User: The target is a DUF2969 domain-containing protein from Vagococcus elongatus, and the binder is a nanobody.

Target sequence: MNEKEQAKVNKMSKNKNTNKNTEIEVKEFEINKEGKLIPCYELKVGKKIIGTLEETEPKKISVIMDGETAMVVKTVEEGIEAVIRQWNLFQ

Starting nanobody: EVQLVESGGGLVQPGGSLRLSCAASGRTLSFGTTGWYRQAPGKGRELVAGINEILSDIGYADSVKGRFTISRDNAKNTLYLQMNSLRPEDTAVYYCAFRSKISANYEPELFEYWGQGTLVTVSS

This is the structural model for those sequences.
């Protein structure tokens, strides 16, 4: 288990909130940018889109929230966690 | 296309061990929720163990706690179930399942994708 996986486990055990059971839908799709197929991931809570990820290159995933690139991460899992963390903080 | 392929079932004596594997293709298991389920003859599918690593959540049925361990190898996109101290009542077809929602709700009715099942028989 790498440091990121251990850090996620520690974070979740420390951040136990009442009534914060969230089901996040992840939809995978591709978009065509200049002839290149880009893997994308849309995250939703209910009908609300809470973030989108675009894997523009290996280990280069743009995390898009509120229509802006908020950060770039190295794995899709890291991006999913970042979107969920941001959503939880501003609820 | 999502495919889940279970392996590792077989005949084992009470007190024995088996390790089940579920190899996935078409989807990355860590982007959703996975679990192991079992079905004995004439019964519905019941949860054995579910896991969602992004939420740091693992759920076990009471009947298997301390004996079974669910785990995942994300590099191989494979889900595992280590079954120790097996009992005759563990006899069932074991299924791997995946749903594309990140959730700690492991109710079998919510899962979209299922493997073909692997038979585990615990008998003298």
């Amino acid at each position: 288990m790498n440091e990121k996986e251990q850090a996620k486990v520690n974070k979740m055990s420390k951040n136990k909130n009442t009534n914060k059971n969230t089901e996040i839908e992840v939809k995978e799709f591709e978009i065509n940018k200049e002839g290149k197929l880009i893997p994308c991931y849309e995250l939703k809570v209910g009908k609300k889109i809470i973030g989108t990820l675009e894997e523009t290159e290996p280990k280069k995933i743009s995390v898009i929230m509120d229509g802006e690139t908020a950060m770039v991460v190295k794995t899709v899992e890291e991006g999913i966690e970042a979107v969920i963390r941001q959503w939880n903080l501003f609820q | 296309e999502v495919q889940l392929v279970e392996s590792g079932g077989g005949l084992v004596q009470p007190g024995g061990s088996l390790r089940l594997s579920c190899a996935a293709s078409g989807r990355t298991l860590s982007f959703g929720t996975t679990g192991w389920y079992r079905q004995a003859p004439g019964k519905g599918r019941e949860l054995v163990a579910g896991i969602n690593e992004i939420l740091s959540d693992i759920g076990y049925a009471d009947s298997v706690k301390g004996r079974f361990t669910i785990s995942r190898d994300n590099a191989k996109n494979t889900l595992y179930l280590q079954m120790n101290s097996l009992r005759p009542e563990d006899t069932a077809v074991y299924y791997c399942a995946f749903r594309s929602k990140i959730s700690a709700n492991y109710e079998p009715e919510l899962f979209e994708y299922w493997g073909q099942g692997t038979l585990v028989t615990v008998s003298s």

Where on the target is the site?

Reply: It spans a loop ending in E23 and I24, strands carrying E25, V26, E28 and Y41, and a helix bearing V76, E77, I80, E81 and I84. Acidic side chains are interspersed with hydrophobic ones. Numbering runs sequentially along each chain and follows no antibody scheme. All structures and binding effects here are computed, not measured.

User: Call the best design so far the template. What does F31E in the nanobody's CDR1 do?

Reply: F31E is expected to hurt. F31 rests against the target's V76, E77 and I80, whereas the glutamate touches Y41 and lies near the target's E28. The binder's R27 gains a salt bridge to E28 and a hydrogen bond to the V26 backbone, but its E53 ends up near E77. Lost hydrophobic packing and repulsion between acids probably outweigh the gains.

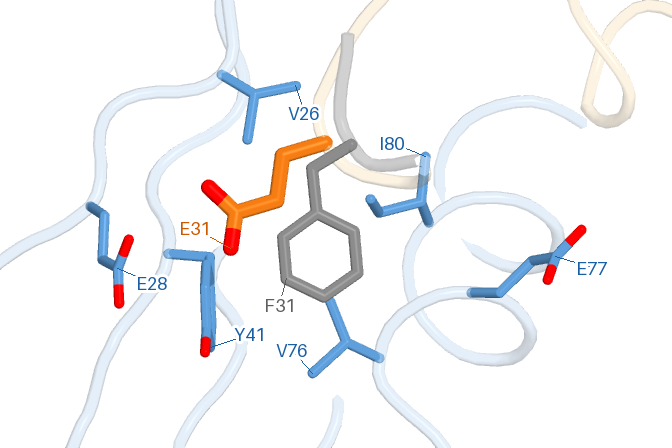
F31E, with the old side chain in gray, the new one in orange, and target residues including E28, Y41, V76, E77 and I80 in blue. Throughout, dashed lines are the polar contacts of just the one model drawn; a bond that most other predictions lack is treated as absent in the text.

User: And F31L?

Reply: The predictions show little difference. Leucine keeps the contacts with the target's V76 and E77, though it misses I80. A branched hydrophobic side chain seems an adequate substitute for the ring. The starting design remains the template.

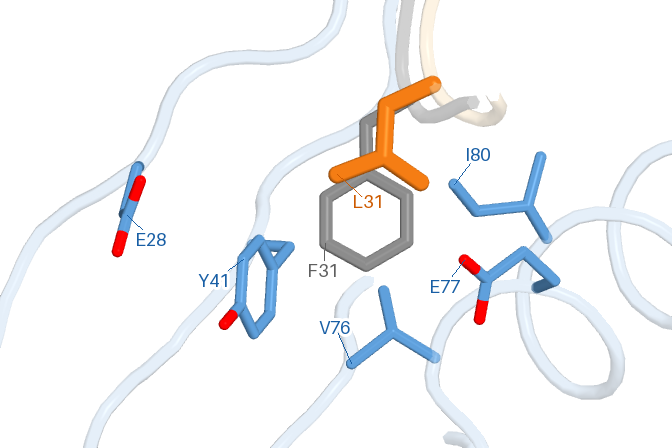
F31L with the target's Y41, V76, E77 and I80.

User: What about K101S in CDR3?

Reply: This mutation is expected to help. The lysine lies against the target's E25, while serine only grazes E23, I24 and E25. The binder shifts, bringing its L55 onto the target's T22 and easing its S103 out of packing with E23. The contacts give no clear reason, but a short side chain may let CDR3 settle better along the strand. K101S enters the template.

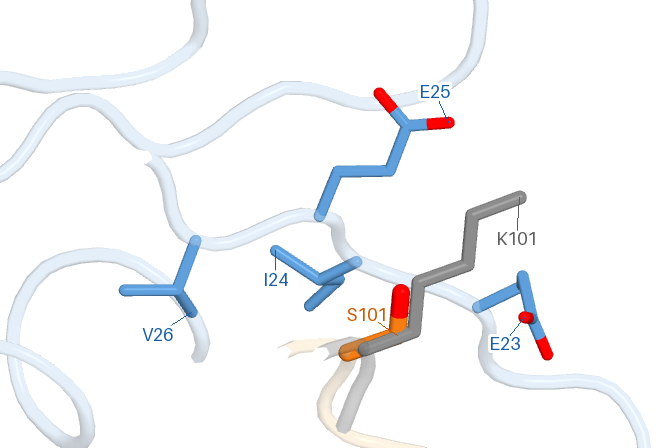
K101S beside target residues E23 through V26.

User: How does R99H, also in CDR3, fare?

Reply: It is expected to hurt badly. R99 forms a salt bridge with the target's E23, and with histidine there the binder has no reliable predicted placement. Histidine is shorter and mostly uncharged at neutral pH, so it probably cannot sustain that pairing.

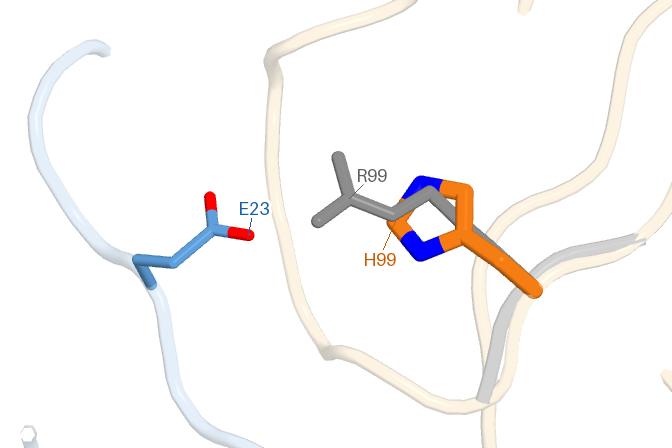
R99H laid onto the earlier design's pose, with the target's E23.

User: What happens with A104G in the same loop?

Reply: A104G is expected to hurt. Alanine touches the target's K20, but glycine makes no lasting contact. The binder moves, losing the salt bridge from its D57 to K20 and the packing of its L55 on T22. Removing the methyl group may cost both a small contact and some loop rigidity.

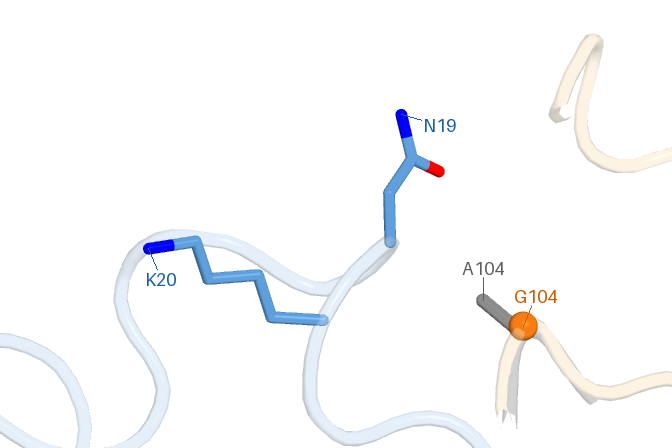
A104G near the target's N19 and K20.

User: And R99N?

Reply: Expect it to hurt a great deal. Arginine's salt bridge to the target's E23 is gone, and no dependable pose emerges. Asparagine can form hydrogen bonds, but it is short and neutral, which suggests that polarity alone is insufficient here.

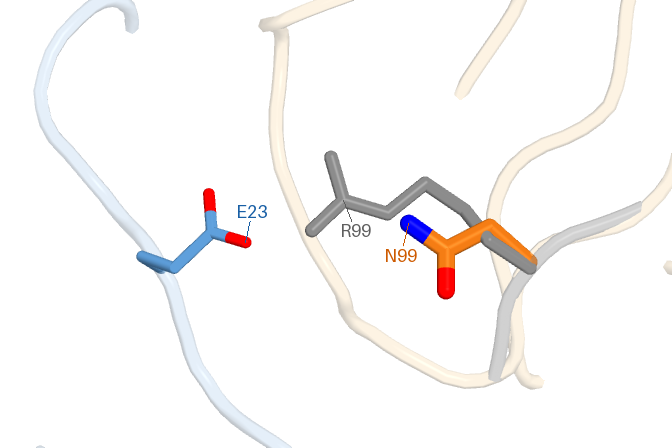
R99N placed on the earlier design's pose, with the target's E23.

User: What does T28N in CDR1 do?

Reply: It is expected to leave binding about the same. Threonine only brushes the target's E77, and asparagine only brushes the target's E28. The binder's I102 loses contact with I80, at no evident cost. Both small polar residues appear peripheral, and the template keeps T28.

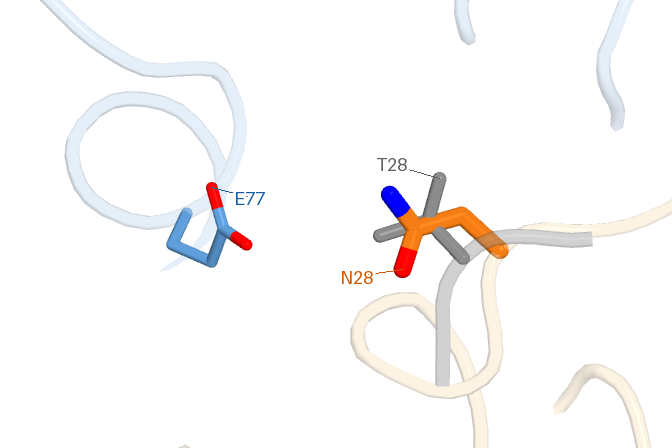
T28N with the target's E77.

User: How about R99K?

Reply: Lysine is expected to help. It preserves the salt bridge to the target's E23, and the pose shifts so that the binder's S101 hydrogen-bonds to E23 and both S101 and S103 pack against it. The slimmer charged tip may let those serines gather around the glutamate. The L55 contact with T22 and the D57 bridge to K20 disappear, as they do with A104G, so neither seems essential. The template now carries K101S and R99K.

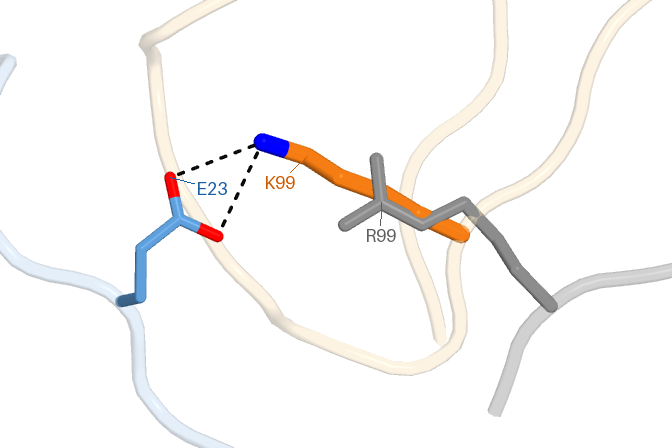
R99K with the target's E23.

User: From that template, what does K99L do?

Reply: K99L is expected to hurt severely. Lysine's salt bridge to the target's E23 is removed, and the predicted placement becomes uncertain. Leucine offers hydrocarbon without a charged end, which likely makes it a poor partner for a carboxylate.

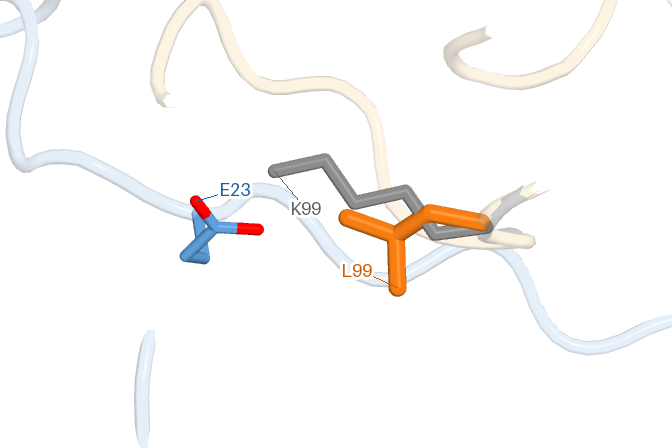
K99L superimposed on the earlier design's pose, with the target's E23.

User: Back in CDR1, what about F31M?

Reply: Methionine is expected to hurt. In this template F31 packs against the target's Y41, V76, E77 and I80, and methionine retains only V76 and E77. A backbone hydrogen bond between the binder's S100 and the target's V26 also goes. Leucine is tolerated with the same partners in the starting design, so the contacts do not fully explain this. Methionine's flexibility may play a part.

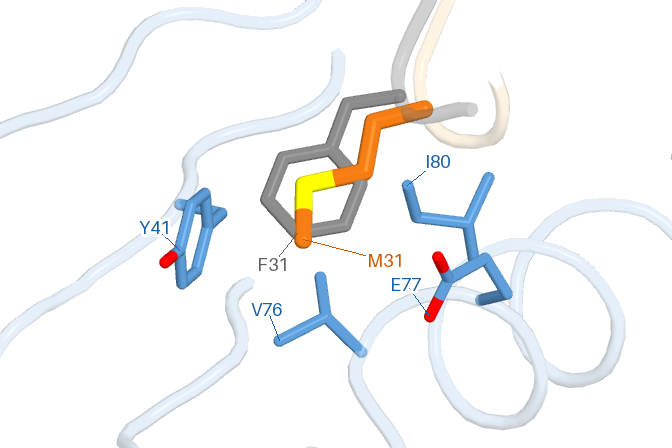
F31M among the target's Y41, V76, E77 and I80.

User: And F31H?

Reply: No real change is expected. Histidine keeps phenylalanine's contacts with the target's Y41, V76 and E77, but not I80. The S100 backbone bond to V26 is lost here too, so that loss alone is unlikely to explain methionine's result. A flat ring seems to suit this spot even when it is polar. F31 stays in the template.

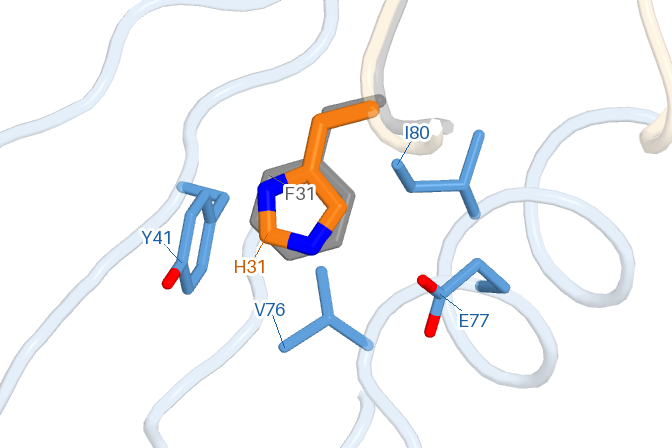
F31H with the target's Y41, V76, E77 and I80.

User: What does S101Q in CDR3 do?

Reply: It is expected to hurt. Serine packs against the target's E23 and E25 and hydrogen-bonds to E23. Glutamine touches both, adds I24, and hydrogen-bonds to E25 instead, while the binder's S100 also gains a bond to E25. The added contacts bring no predicted benefit, perhaps because the bond to E23 matters more. Serine outperforms both lysine and glutamine, consistent with a preference for a small side chain.

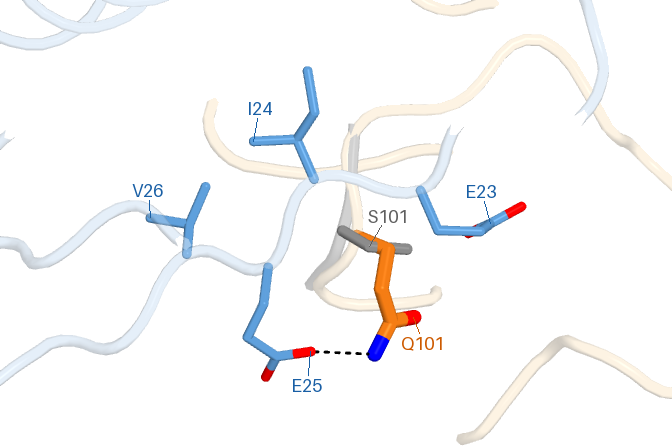
S101Q beside the target's E23, I24, E25 and V26.

User: And S103H, further along the loop?

Reply: That mutation is expected to hurt greatly. S103 sits against the target's E23 and hydrogen-bonds to it, whereas the histidine design finds no trustworthy pose. The ring may be too bulky for a space that a small hydroxyl fits, though without a pose this remains a guess.

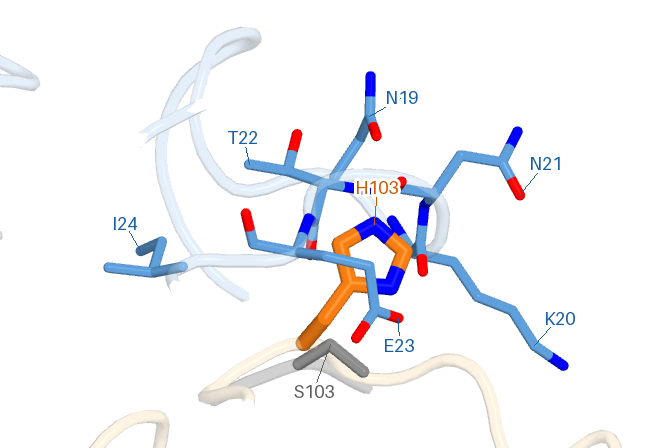
S103H laid onto the earlier design's pose, with target residues N19 through I24.

User: How does F31Y compare with the template?

Reply: Predicted binding is essentially unchanged. Tyrosine lies against the target's Y41, V76 and E77 as phenylalanine does, but both it and the binder's I102 lose touch with I80. The ring seems to do much the same job with or without a hydroxyl, and the mutation is not carried forward.

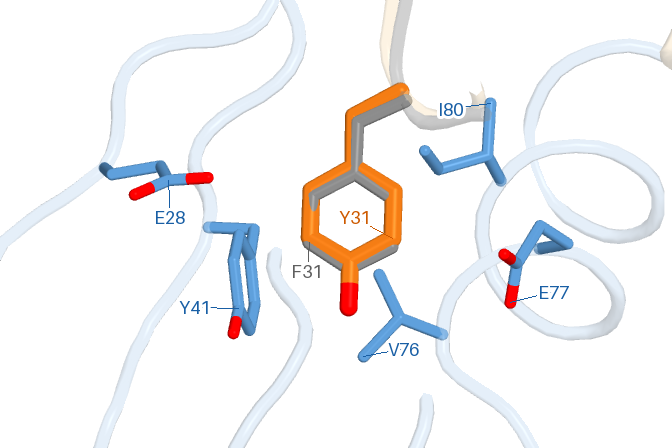
F31Y with the target's E28, Y41, V76, E77 and I80.

User: What about K99Y?

Reply: Tyrosine is expected to hurt substantially. Where lysine forms a salt bridge with the target's E23, tyrosine hardly reaches it, and the binder shifts. Histidine, asparagine, leucine and tyrosine all fare much worse than their templates, which points to a need for a long, positively charged side chain.

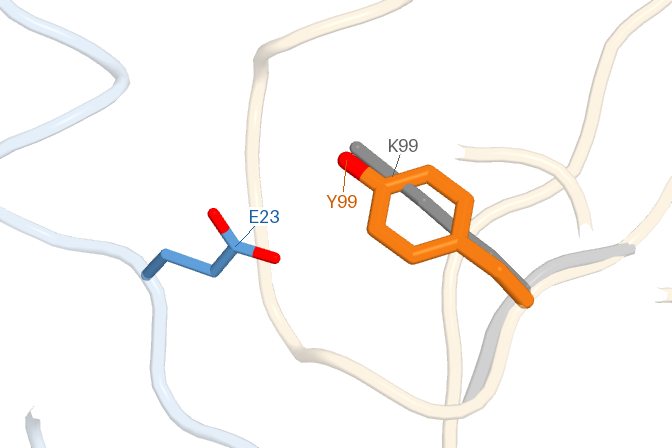
K99Y with the target's E23, the old binder laid onto the new pose.

User: What does G32L in CDR1 do?

Reply: G32L is expected to help. Glycine has no consistent contact with the target, while leucine packs against V26. The binder's F31 now reaches V26 too, and its I54 gains contact with E77. S101 loses its packing on E23 but keeps the hydrogen bond. Leucine probably covers hydrophobic surface that glycine leaves open, and it joins the template.

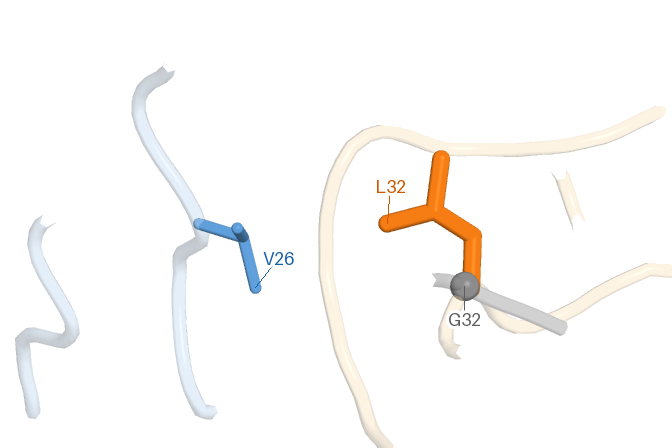
G32L with the target's V26.

User: Which design is best overall?

Reply: The one combining K101S, R99K and G32L. It is predicted to bind far better than the starting nanobody, and its modelled interface is confident.

Final sequence: EVQLVESGGGLVQPGGSLRLSCAASGRTLSFLTTGWYRQAPGKGRELVAGINEILSDIGYADSVKGRFTISRDNAKNTLYLQMNSLRPEDTAVYYCAFKSSISANYEPELFEYWGQGTLVTVSS

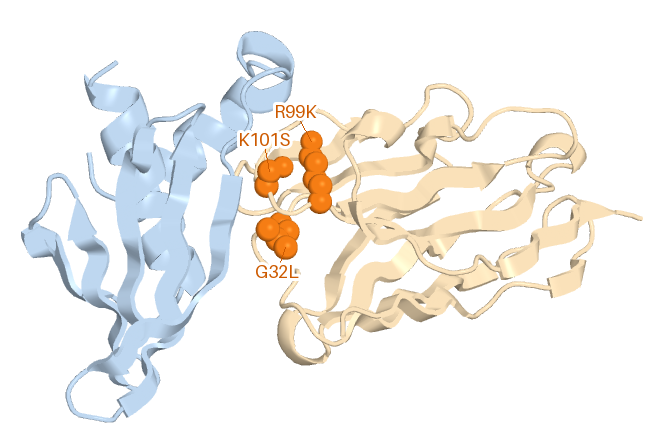
The whole final complex, with the target in pale blue, the binder in pale orange, and the side chains changed by G32L, R99K and K101S as orange spheres.

User: So what does this target want from a binder?

Reply: Above all, the predictions favor a positive charge at binder position 99 paired with the target's E23, with lysine ahead of arginine. They favor serines at 101 and 103, which hydrogen-bond to that same glutamate, and alanine over glycine at 104. The backbones of the binder's S100 and I102 bond to the target's V26 and I24, holding CDR3 along the strand.

They also favor covering the hydrophobic surface between strand and helix. The binder's L32 lies on V26, F31 on V26, Y41, V76 and I80, I102 on V26, I80 and I84, and I54 on the helix around I80. Position 31 tolerates tyrosine, histidine or leucine, without a predicted gain. The binder's R27 salt bridge to E28 and S30 hydrogen bond to E77 add polar contacts, though neither is tested directly.

The predictions argue against a neutral residue at 99, larger side chains at 101 or 103, and glutamate or methionine at 31.